# Designing an antibody Fv against gliding motility protein GldC

This site on GldC, a gliding motility protein from Bacteroidota, mixes charged, polar and nonpolar side chains across helices, strands and loops. A binder must cover the nonpolar surface while supplying partners for the polar groups it strips of water.

Target sequence: MKTSEINFKVTVDENHLPIKIEWSAPDSGEQSECKSVMISLWDAKENNTLRIDLWTKEMTVDEMKKFFHQNIMTLTDTYVRATNDNTTADAVRTFFAQVGKDIGVLK

Starting Fv: VH: QVQLVQSGAEVKKPGASVKVSCKAFGYIFNNQAMHWVRQAPGQGLEWVGWINFFNGNTNYAQKFQGRVTMTRDTSISTAYMELSRLRSDDTAVYYCAREKERRIYRLIWGQGTMVTVSS VL: DIQMTQSPSSVSASVGDRVTIACRASESVDFALNWYQQRPGKAPQLLIYAADNLDSGVPSRFSGSGSGTDFTLTINSLQPEDFATYYCQQLFSSYSTFGGGTKLEIK

Predicted structure:
């Protein structure tokens, strides 16, 4: 049995707006900065999803659109790995490929 | 950094089966997929399928349905690809490739396993 | 299955040239497109992932662009080690596919 940690440090300005987000994974030795983090947690007690969503003042609208689009696509990949439901995943991917064009992250 | 090491070259007769292994070394989470890709001599790359290490779920290219079986042993971080009813046109180098956990679509490849099918 | 068509199938060029290789998908693959380099007798090596991201250690003379159905790999100031075959791969659908390859030869 092994325990691993993933840590986030959030620095805020005088108005409590995030200006810096740092993450680290001590077991892998990785650490870096990011402009946004989106965390989804399955709460087994409440049988519901909890979200922790943060972004810094440096995060642009175009970067957020791209981040949103990539999140949907990669969450769909996770769904397939967990459920083997390729039919639903292909439908989601097809729809969000069009969304990517509509919001300007795909050319 | 993750490394993928595959089993050695195989020589088989038509109608036989071959089983190629791919062992992952380094820091890994076993909830990722392992892809298999082949390349016949002088030809392009051809996707065979993938297996998810966590639950054993698989997707196979239509061409290989009914002839390919992918399995894994999570205790030794090893994936297997078995191809049955071998034909001479199954002669190829077989590669495993794995998605890296923190980068979208970034694949890390094994060194390849030559499978020769000859009478 | 999503067909990936590469053009040209081969190209002759000189050291120092700029080379452009195209990959076209039969339907949208969003940004889920990788580029690989394969030198004779060697395994394929990842160059570009997710349309436009350079893999670690890949020289900056390589670049990827495009989204949806039309993608381009560009090599600026061709070097002797760049003479190889280049493949695109889509990872968008549940059934991945490769392009037929583009052989880059020395003139």
């Amino acid at each position: 049995m092994k325990t691993s940690e993933i840590n986030f440090k959030v620095t805020v300005d005088e108005n409590h707006l995030p200006i810096k987000i740092e993450w680290s994974a001590p077991d892998s030795g990785e650490q870096s900065e990011c402009k946004s983090v989106m965390i989804s947690l399955w709460d087994a007690k409440e049988n519901n999803t909890l979200r922790i969503d943060l972004w810094t003042k440096e995060m642009t609208v175009d970067e957020m659109k791209k981040f949103f689009h990539q999140n949907i696509m990669t969450l769909t990949d996770t769904y397939v790995r967990a459920t083997n439901d390729n039919t639903t995943a292909d439908a989601v991917r097809t729809f969000f490929a069009q969304v990517g064009k509509d919001i300007g992250v795909l050319k | 950094q993750v490394q993928l090491v595959q089993s050695g070259a195989e020589v088989k007769k038509p109608g036989a089966s071959v089983k190629v292994s791919c062992k992952a070394f380094g820091y890994i989470f076993n909830n990722q997929a392992m892809h298999w890709v082949r390349q016949a001599p002088g030809q392009g790359l051809e996707w065979v399928g993938w297996i998810n290490f966590f639950n054993g779920n698989t997707n196979y290219a239509q061409k290989f349905q009914g002839r390919v079986t992918m399995t894994r042993d999570t205790s030794i971080s090893t994936a297997y690809m078995e191809l049955s009813r071998l034909r001479s046109d199954d002669t190829a180098v077989y590669y495993c490739a794995r998605e890296k956990e923190r980068r979208i679509y970034r694949l890390i490849w094994g060194q390849g396993t030559m499978v020769t099918v000859s009478s | 299955d999503i067909q990936m068509t590469q053009s040209p199938s081969s190209v002759s060029a000189s050291v120092g040239d700029r080379v452009t290789i195209a990959c076209r998908a039969s339907e949208s693959v969003d940004f889920a497109l990788n580029w690989y380099q394969q030198r004779p007798g060697k395994a394929p090596q990842l160059l570009i992932y997710a349309a436009d991201n350079l893999d670690s250690g890949v020289p900056s003379r390589f670049s990827g662009s495009g989204s949806g159905t039309d993608f381009t790999l560009t090599i600026n100031s061709l070097q002797p080690e760049d003479f190889a075959t280049y493949y695109c791969q889509q990872l968008f659908s549940s059934y991945s596919t490769f392009g037929g390859g583009t052989k880059l030869e020395i003139k």

All structures here are predicted, and every verdict on binding is computed from them rather than measured. Numbering runs sequentially along each chain and follows no antibody scheme. Each candidate is made from, and compared with, the best design so far, called the reference.

1. The first candidate is heavy-chain W50->G + N55->I + T58->L. In CDR-H2, W50 rests against target V80, N55 hydrogen-bonds to the target R81 backbone, and T58 grazes target N84. Predicted binding after these mutations is reduced, so the starting design remains the reference. The variant cannot be placed reliably on the target. Losing the ring or the hydrogen bond may matter, but their effects are not separated.

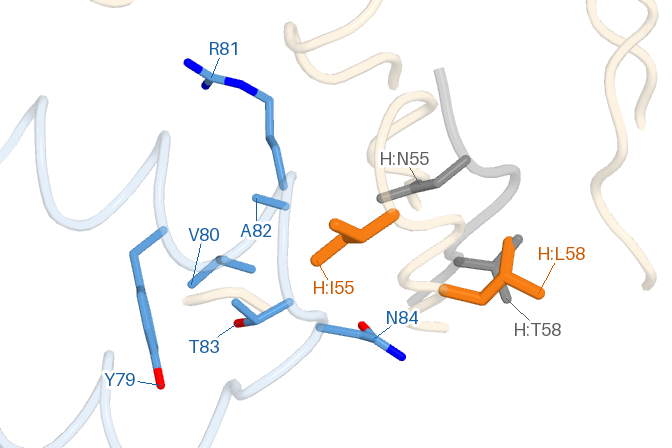
Heavy-chain N55->I + T58->L, overlaid on the earlier pose near target V80, R81 and N84, with old side chains gray, new ones orange and target residues blue. The close-ups each come from a single predicted structure, whose polar contacts are dashed; the text goes by what most predictions agree on, which may be fewer bonds.

2. Light-chain D30->V replaces a CDR-L1 aspartate that hydrogen-bonds to target H69 and lies against target M73 and L106. The mutation is predicted to make the Fv bind worse. No dependable pose emerges, but valine cannot supply that hydrogen bond, a plausible cost.

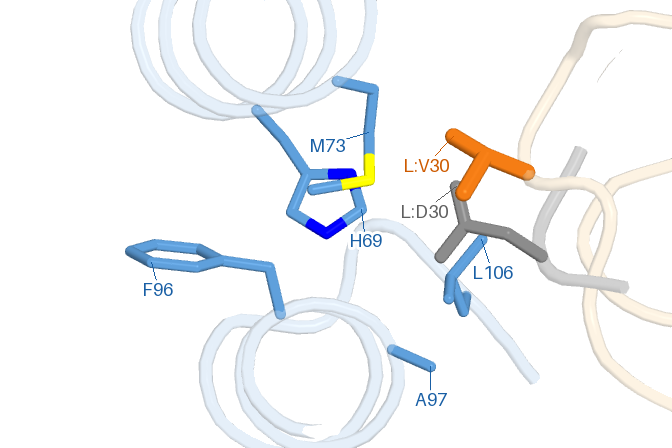
Light-chain D30->V near target H69, M73 and L106.

3. Light-chain S94->A alters a CDR-L3 serine that hydrogen-bonds to target N86, D90 and R93. In the prediction, this variant performs worse than the reference. Its placement is uncertain, but alanine differs only in lacking the hydroxyl, which suggests that this polar network matters.

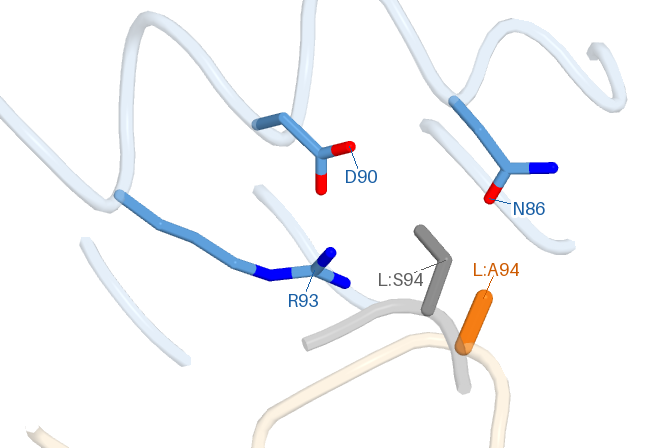
Light-chain S94->A near target N86, D90 and R93.

4. This candidate combines heavy-chain N57->Y + E99->Q + light-chain D30->L. N57 touches target N84, E99 forms a salt bridge with target R81, and D30 bonds to target H69. With these mutations, the Fv is expected to bind less tightly. There is no trustworthy pose to inspect, though the loss of either carboxylate could contribute.

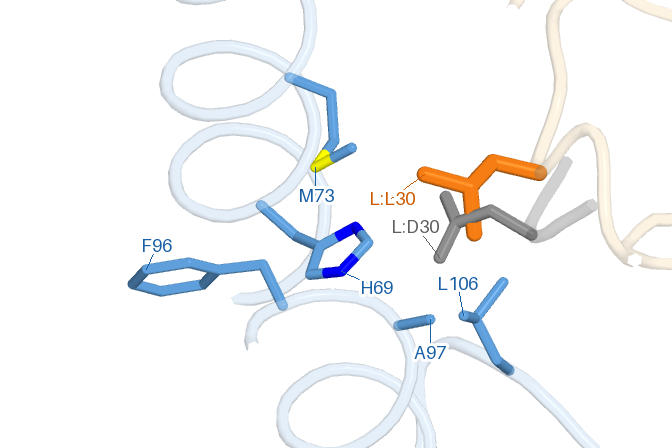
Light-chain D30->L near target H69, M73 and L106.

5. Heavy-chain R102->F replaces a CDR-H3 arginine that lies against target W23 and forms a salt bridge with target E30. Predicted affinity climbs sharply, and this candidate becomes the reference. The phenylalanine contacts target I6, W23, A25 and E30, while heavy-chain I28 and F29 also gain contacts. An aromatic ring probably suits this largely nonpolar patch well enough to outweigh the lost ion pair.

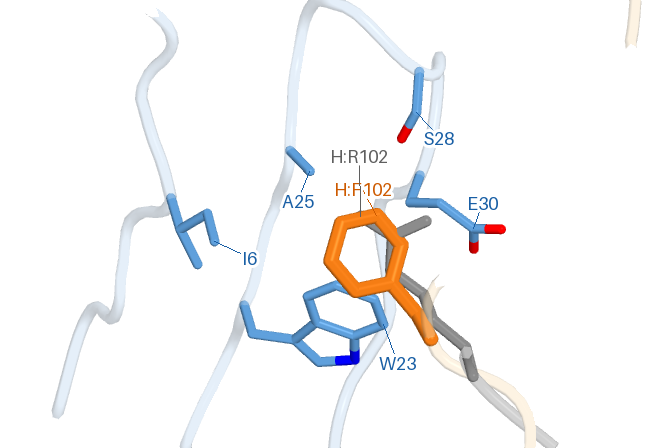
Heavy-chain R102->F near target I6, W23, A25 and E30.

6. Heavy-chain R103->H changes the neighboring arginine, which in the reference forms a salt bridge with target E30. The variant is predicted to bind better and is carried forward. Histidine only brushes E30, heavy-chain N52 gains contact with target R81, and heavy-chain E99 loses its salt bridge there. These contacts do not readily explain the gain.

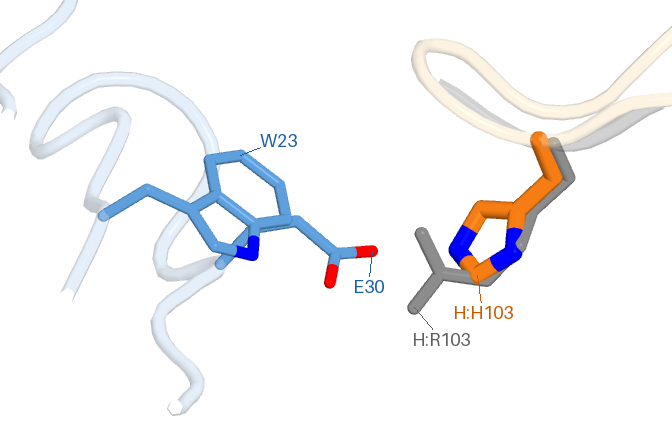
Heavy-chain R103->H near target W23 and E30.

7. Next is heavy-chain I28->T + I104->P + L107->S. I28, in CDR-H1, touches target D27 and S28; in CDR-H3, I104 touches target T74 and L107 has no stable contact. Computed binding is improved, and all three mutations enter the reference. Threonine hydrogen-bonds to target S28 and the D27 backbone, proline keeps the T74 contact, and serine stays off the target. Heavy-chain E99 regains its salt bridge, and heavy-chain E101 bonds to target S28. Better polar pairing and a stiffer loop may both help, but no single mutation can be credited.

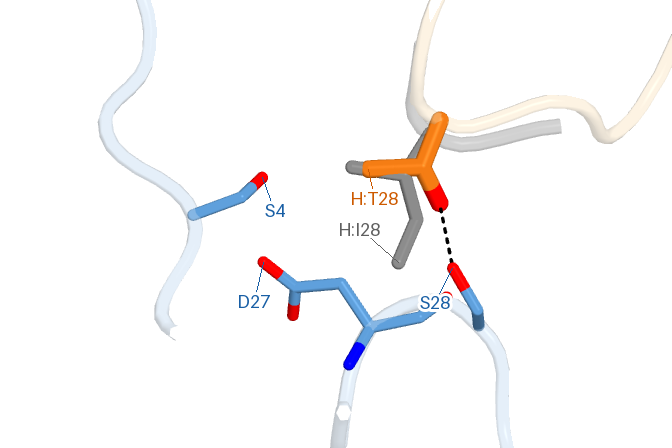
Heavy-chain I28->T near target S4, D27 and S28.

8. Heavy-chain E101->P replaces the CDR-H3 glutamate now bonded to target S28. The mutation makes no difference to predicted binding, and the reference stands. Proline has no stable target contact, so that hydrogen bond appears dispensable, perhaps because heavy-chain T28 also serves the same target serine.

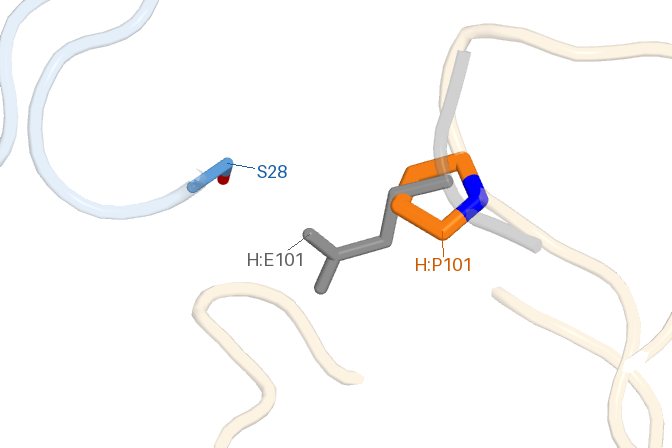
Heavy-chain E101->P near target S28.

9. This candidate carries heavy-chain W50->P + light-chain D30->G + S93->R. W50 now lies against target R81, D30 contacts target H69, M73, A97 and L106, and S93 skims target D90 and R93. The modelled variant performs worse than the reference. Arginine adds a salt bridge to target D90 and a hydrogen bond to target T94, but proline and glycine retain almost no contact. The losses seem to outweigh the new bonds.

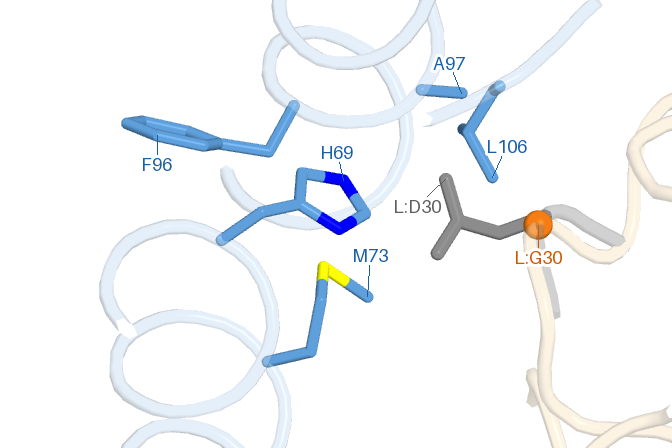
Light-chain D30->G near target H69, M73, A97 and L106.

10. Heavy-chain F102->W enlarges the ring that covers target I6, W23, A25 and E30. With tryptophan, the Fv is expected to bind about as tightly, and phenylalanine stays. The new ring touches the same residues, suggesting that the patch accepts either aromatic and gains little from extra bulk.

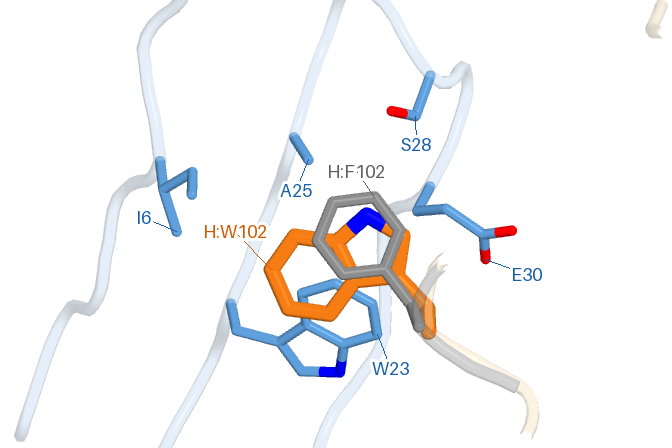
Heavy-chain F102->W near target I6, W23, A25 and E30.

11. Heavy-chain Y105->E replaces a CDR-H3 tyrosine resting on target T74. Predicted affinity falls. Glutamate scarcely reaches T74, and heavy-chain P104 loses its contact there too. Lost packing is a likely cause, and a negative charge near target D77 may add repulsion.

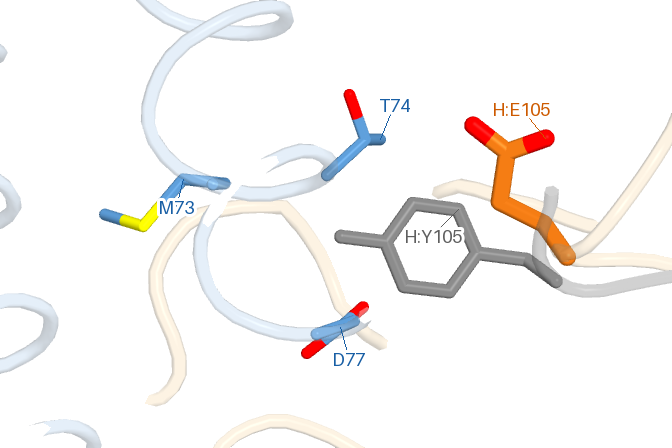
Heavy-chain Y105->E near target M73, T74 and D77.

12. Light-chain F31->M changes a CDR-L1 ring that lies across target H69, Q70 and M73. The variant is predicted to bind about equally and is not adopted. Methionine settles against target L106 instead, so one nonpolar contact may be compensating for another.

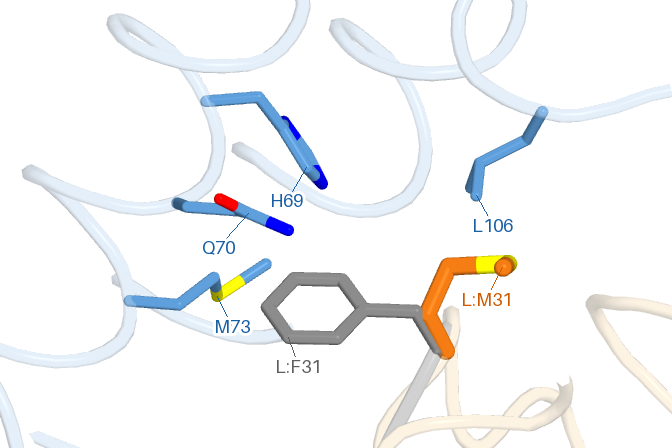
Light-chain F31->M near target H69, Q70, M73 and L106.

13. Here the mutations are heavy-chain N57->D + light-chain D30->N + F92->Y. N57 bonds to the backbone of target R81 and A82, and D30 to target H69. F92 touches target R93 and A97, also bonding to R93 through its own backbone. Predicted binding is greatly reduced. The pose shifts and all these hydrogen bonds disappear: aspartate grazes target N84, asparagine keeps only target A97, and tyrosine only target R93. Aspartate's side chain cannot donate to backbone carbonyls, which may be one part of the loss.

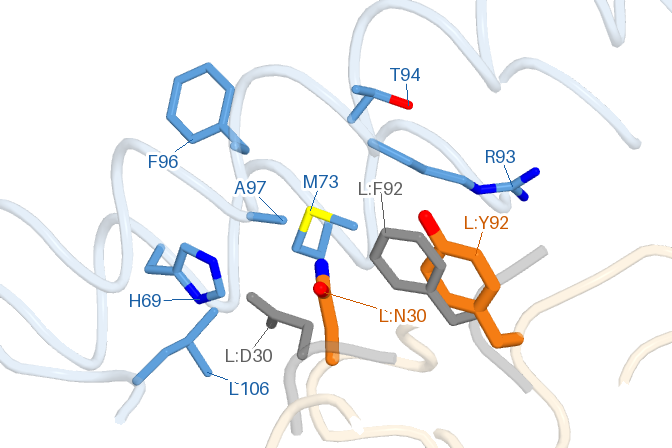
Light-chain D30->N + F92->Y near target H69, M73, R93 and A97.

14. In heavy-chain N55->D + light-chain F92->L + S94->K, the original N55 bonds to the target R81 backbone, F92 contacts target R93 and A97, and S94 bonds to target N86, D90 and R93. Together the mutations are predicted to make the Fv bind worse. Aspartate hardly meets R81, leucine touches only R93, and lysine only N86. The hydrogen bonds lost at these positions probably share responsibility.

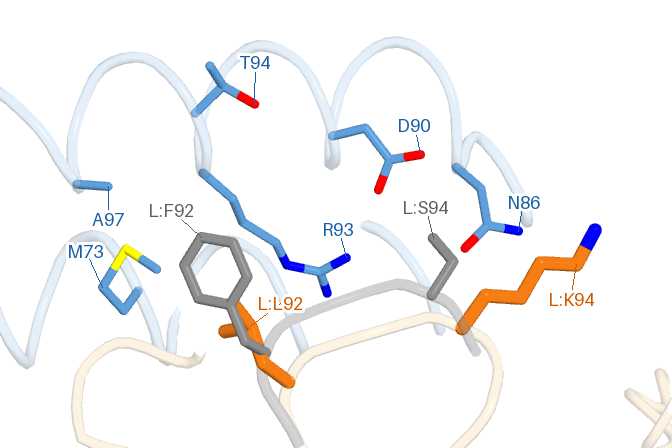
Light-chain F92->L + S94->K near target N86, D90, R93 and A97.

15. This candidate is heavy-chain F29->I + N57->M + N59->Q. F29 covers target S4 and I6, N57 bonds to the backbone of target R81 and A82, and N59 brushes target N86. The variant is computed to perform worse than the reference. Isoleucine just reaches I6, methionine touches target T83 and N84, and glutamine bonds to N84. That new bond apparently cannot repay the lost ring contacts and backbone bonds.

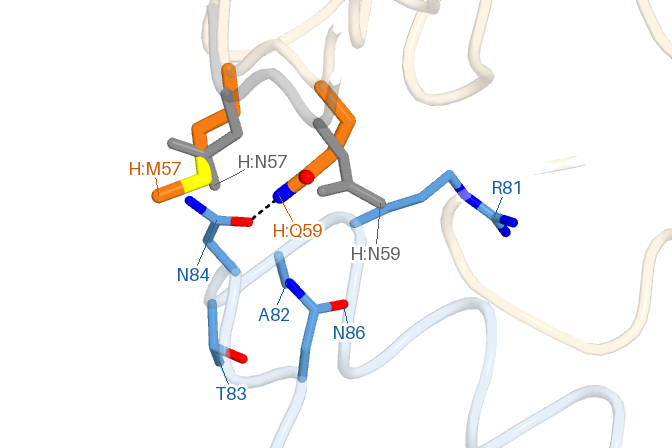
Heavy-chain N57->M + N59->Q near target R81, A82, T83, N84 and N86.

16. Light-chain D30->E lengthens by one methylene the acid that bonds to target H69 and touches target M73, A97 and L106. With glutamate, the Fv is expected to bind less tightly. The H69 bond survives and another forms to the A97 backbone, but packing against H69 and M73 is lost, and light-chain F31 trades its contacts for target V105 and L106. Since charge is conserved, length probably matters here.

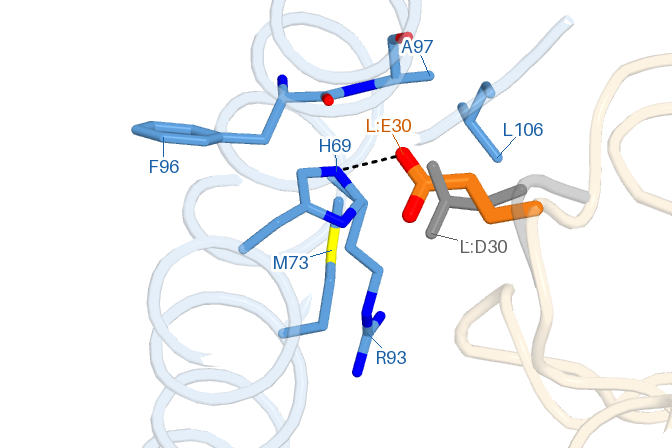
Light-chain D30->E near target H69, M73, A97 and L106.

17. This candidate joins heavy-chain H35->W + light-chain D30->N + S94->E. H35, in CDR-H1, lightly touches target R81, D30 bonds to target H69, and S94 to target N86, D90 and R93. Predicted affinity drops steeply. Tryptophan finds no stable contact, asparagine touches H69 without bonding, and glutamate keeps only N86. Broken hydrogen bonds and an acid placed near target D90 are plausible contributors.

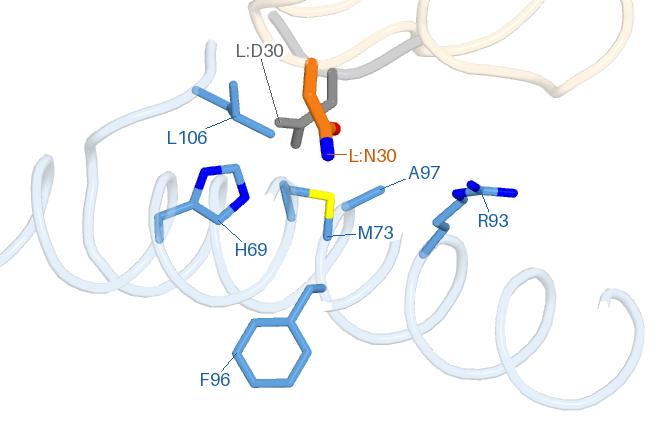
Light-chain D30->N near target H69, A97 and L106.

The best design overall is candidate 7, which carries heavy-chain I28->T + R102->F + R103->H + I104->P + L107->S. It is predicted to bind far better than the starting Fv, and its interface is modelled with confidence.

Final Fv: VH: QVQLVQSGAEVKKPGASVKVSCKAFGYTFNNQAMHWVRQAPGQGLEWVGWINFFNGNTNYAQKFQGRVTMTRDTSISTAYMELSRLRSDDTAVYYCAREKEFHPYRSIWGQGTMVTVSS VL: DIQMTQSPSSVSASVGDRVTIACRASESVDFALNWYQQRPGKAPQLLIYAADNLDSGVPSRFSGSGSGTDFTLTINSLQPEDFATYYCQQLFSSYSTFGGGTKLEIK

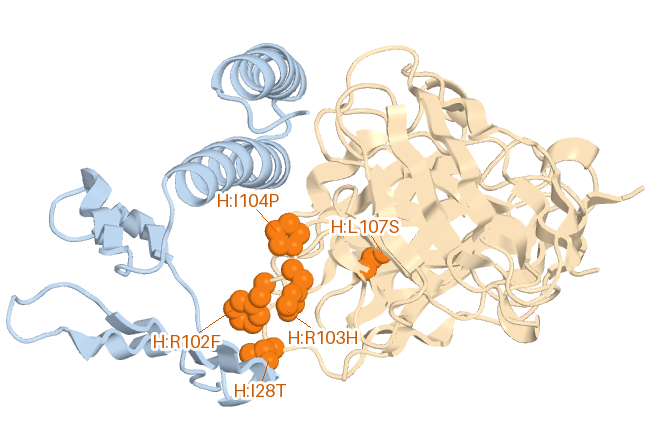
The final complex, with the target pale blue, the binder pale orange and side chains that differ from the start as orange spheres.

Against GldC, the predictions most clearly favor an aromatic ring, phenylalanine or tryptophan, at heavy-chain 102, over target I6, W23 and A25. They also prefer histidine to arginine at heavy-chain 103, and tyrosine to glutamate at heavy-chain 105, beside target T74. Heavy-chain T28, P104 and S107 are supported only as a set.

On the light chain, they favor short polar side chains: aspartate at 30 for target H69, and serine at 94 for target N86, D90 and R93. Heavy-chain W50, N55, N57 and E99 surround target R81, and light-chain F92 covers target R93 and A97. These appear worth keeping, although they are varied only in combinations. Heavy-chain 101 tolerates proline, and light-chain 31 methionine.

The predictions disfavor a nonpolar or longer side chain at light-chain 30, removal of the hydroxyl at light-chain 94, and combinations that gain a new bond at the cost of established packing and hydrogen bonds.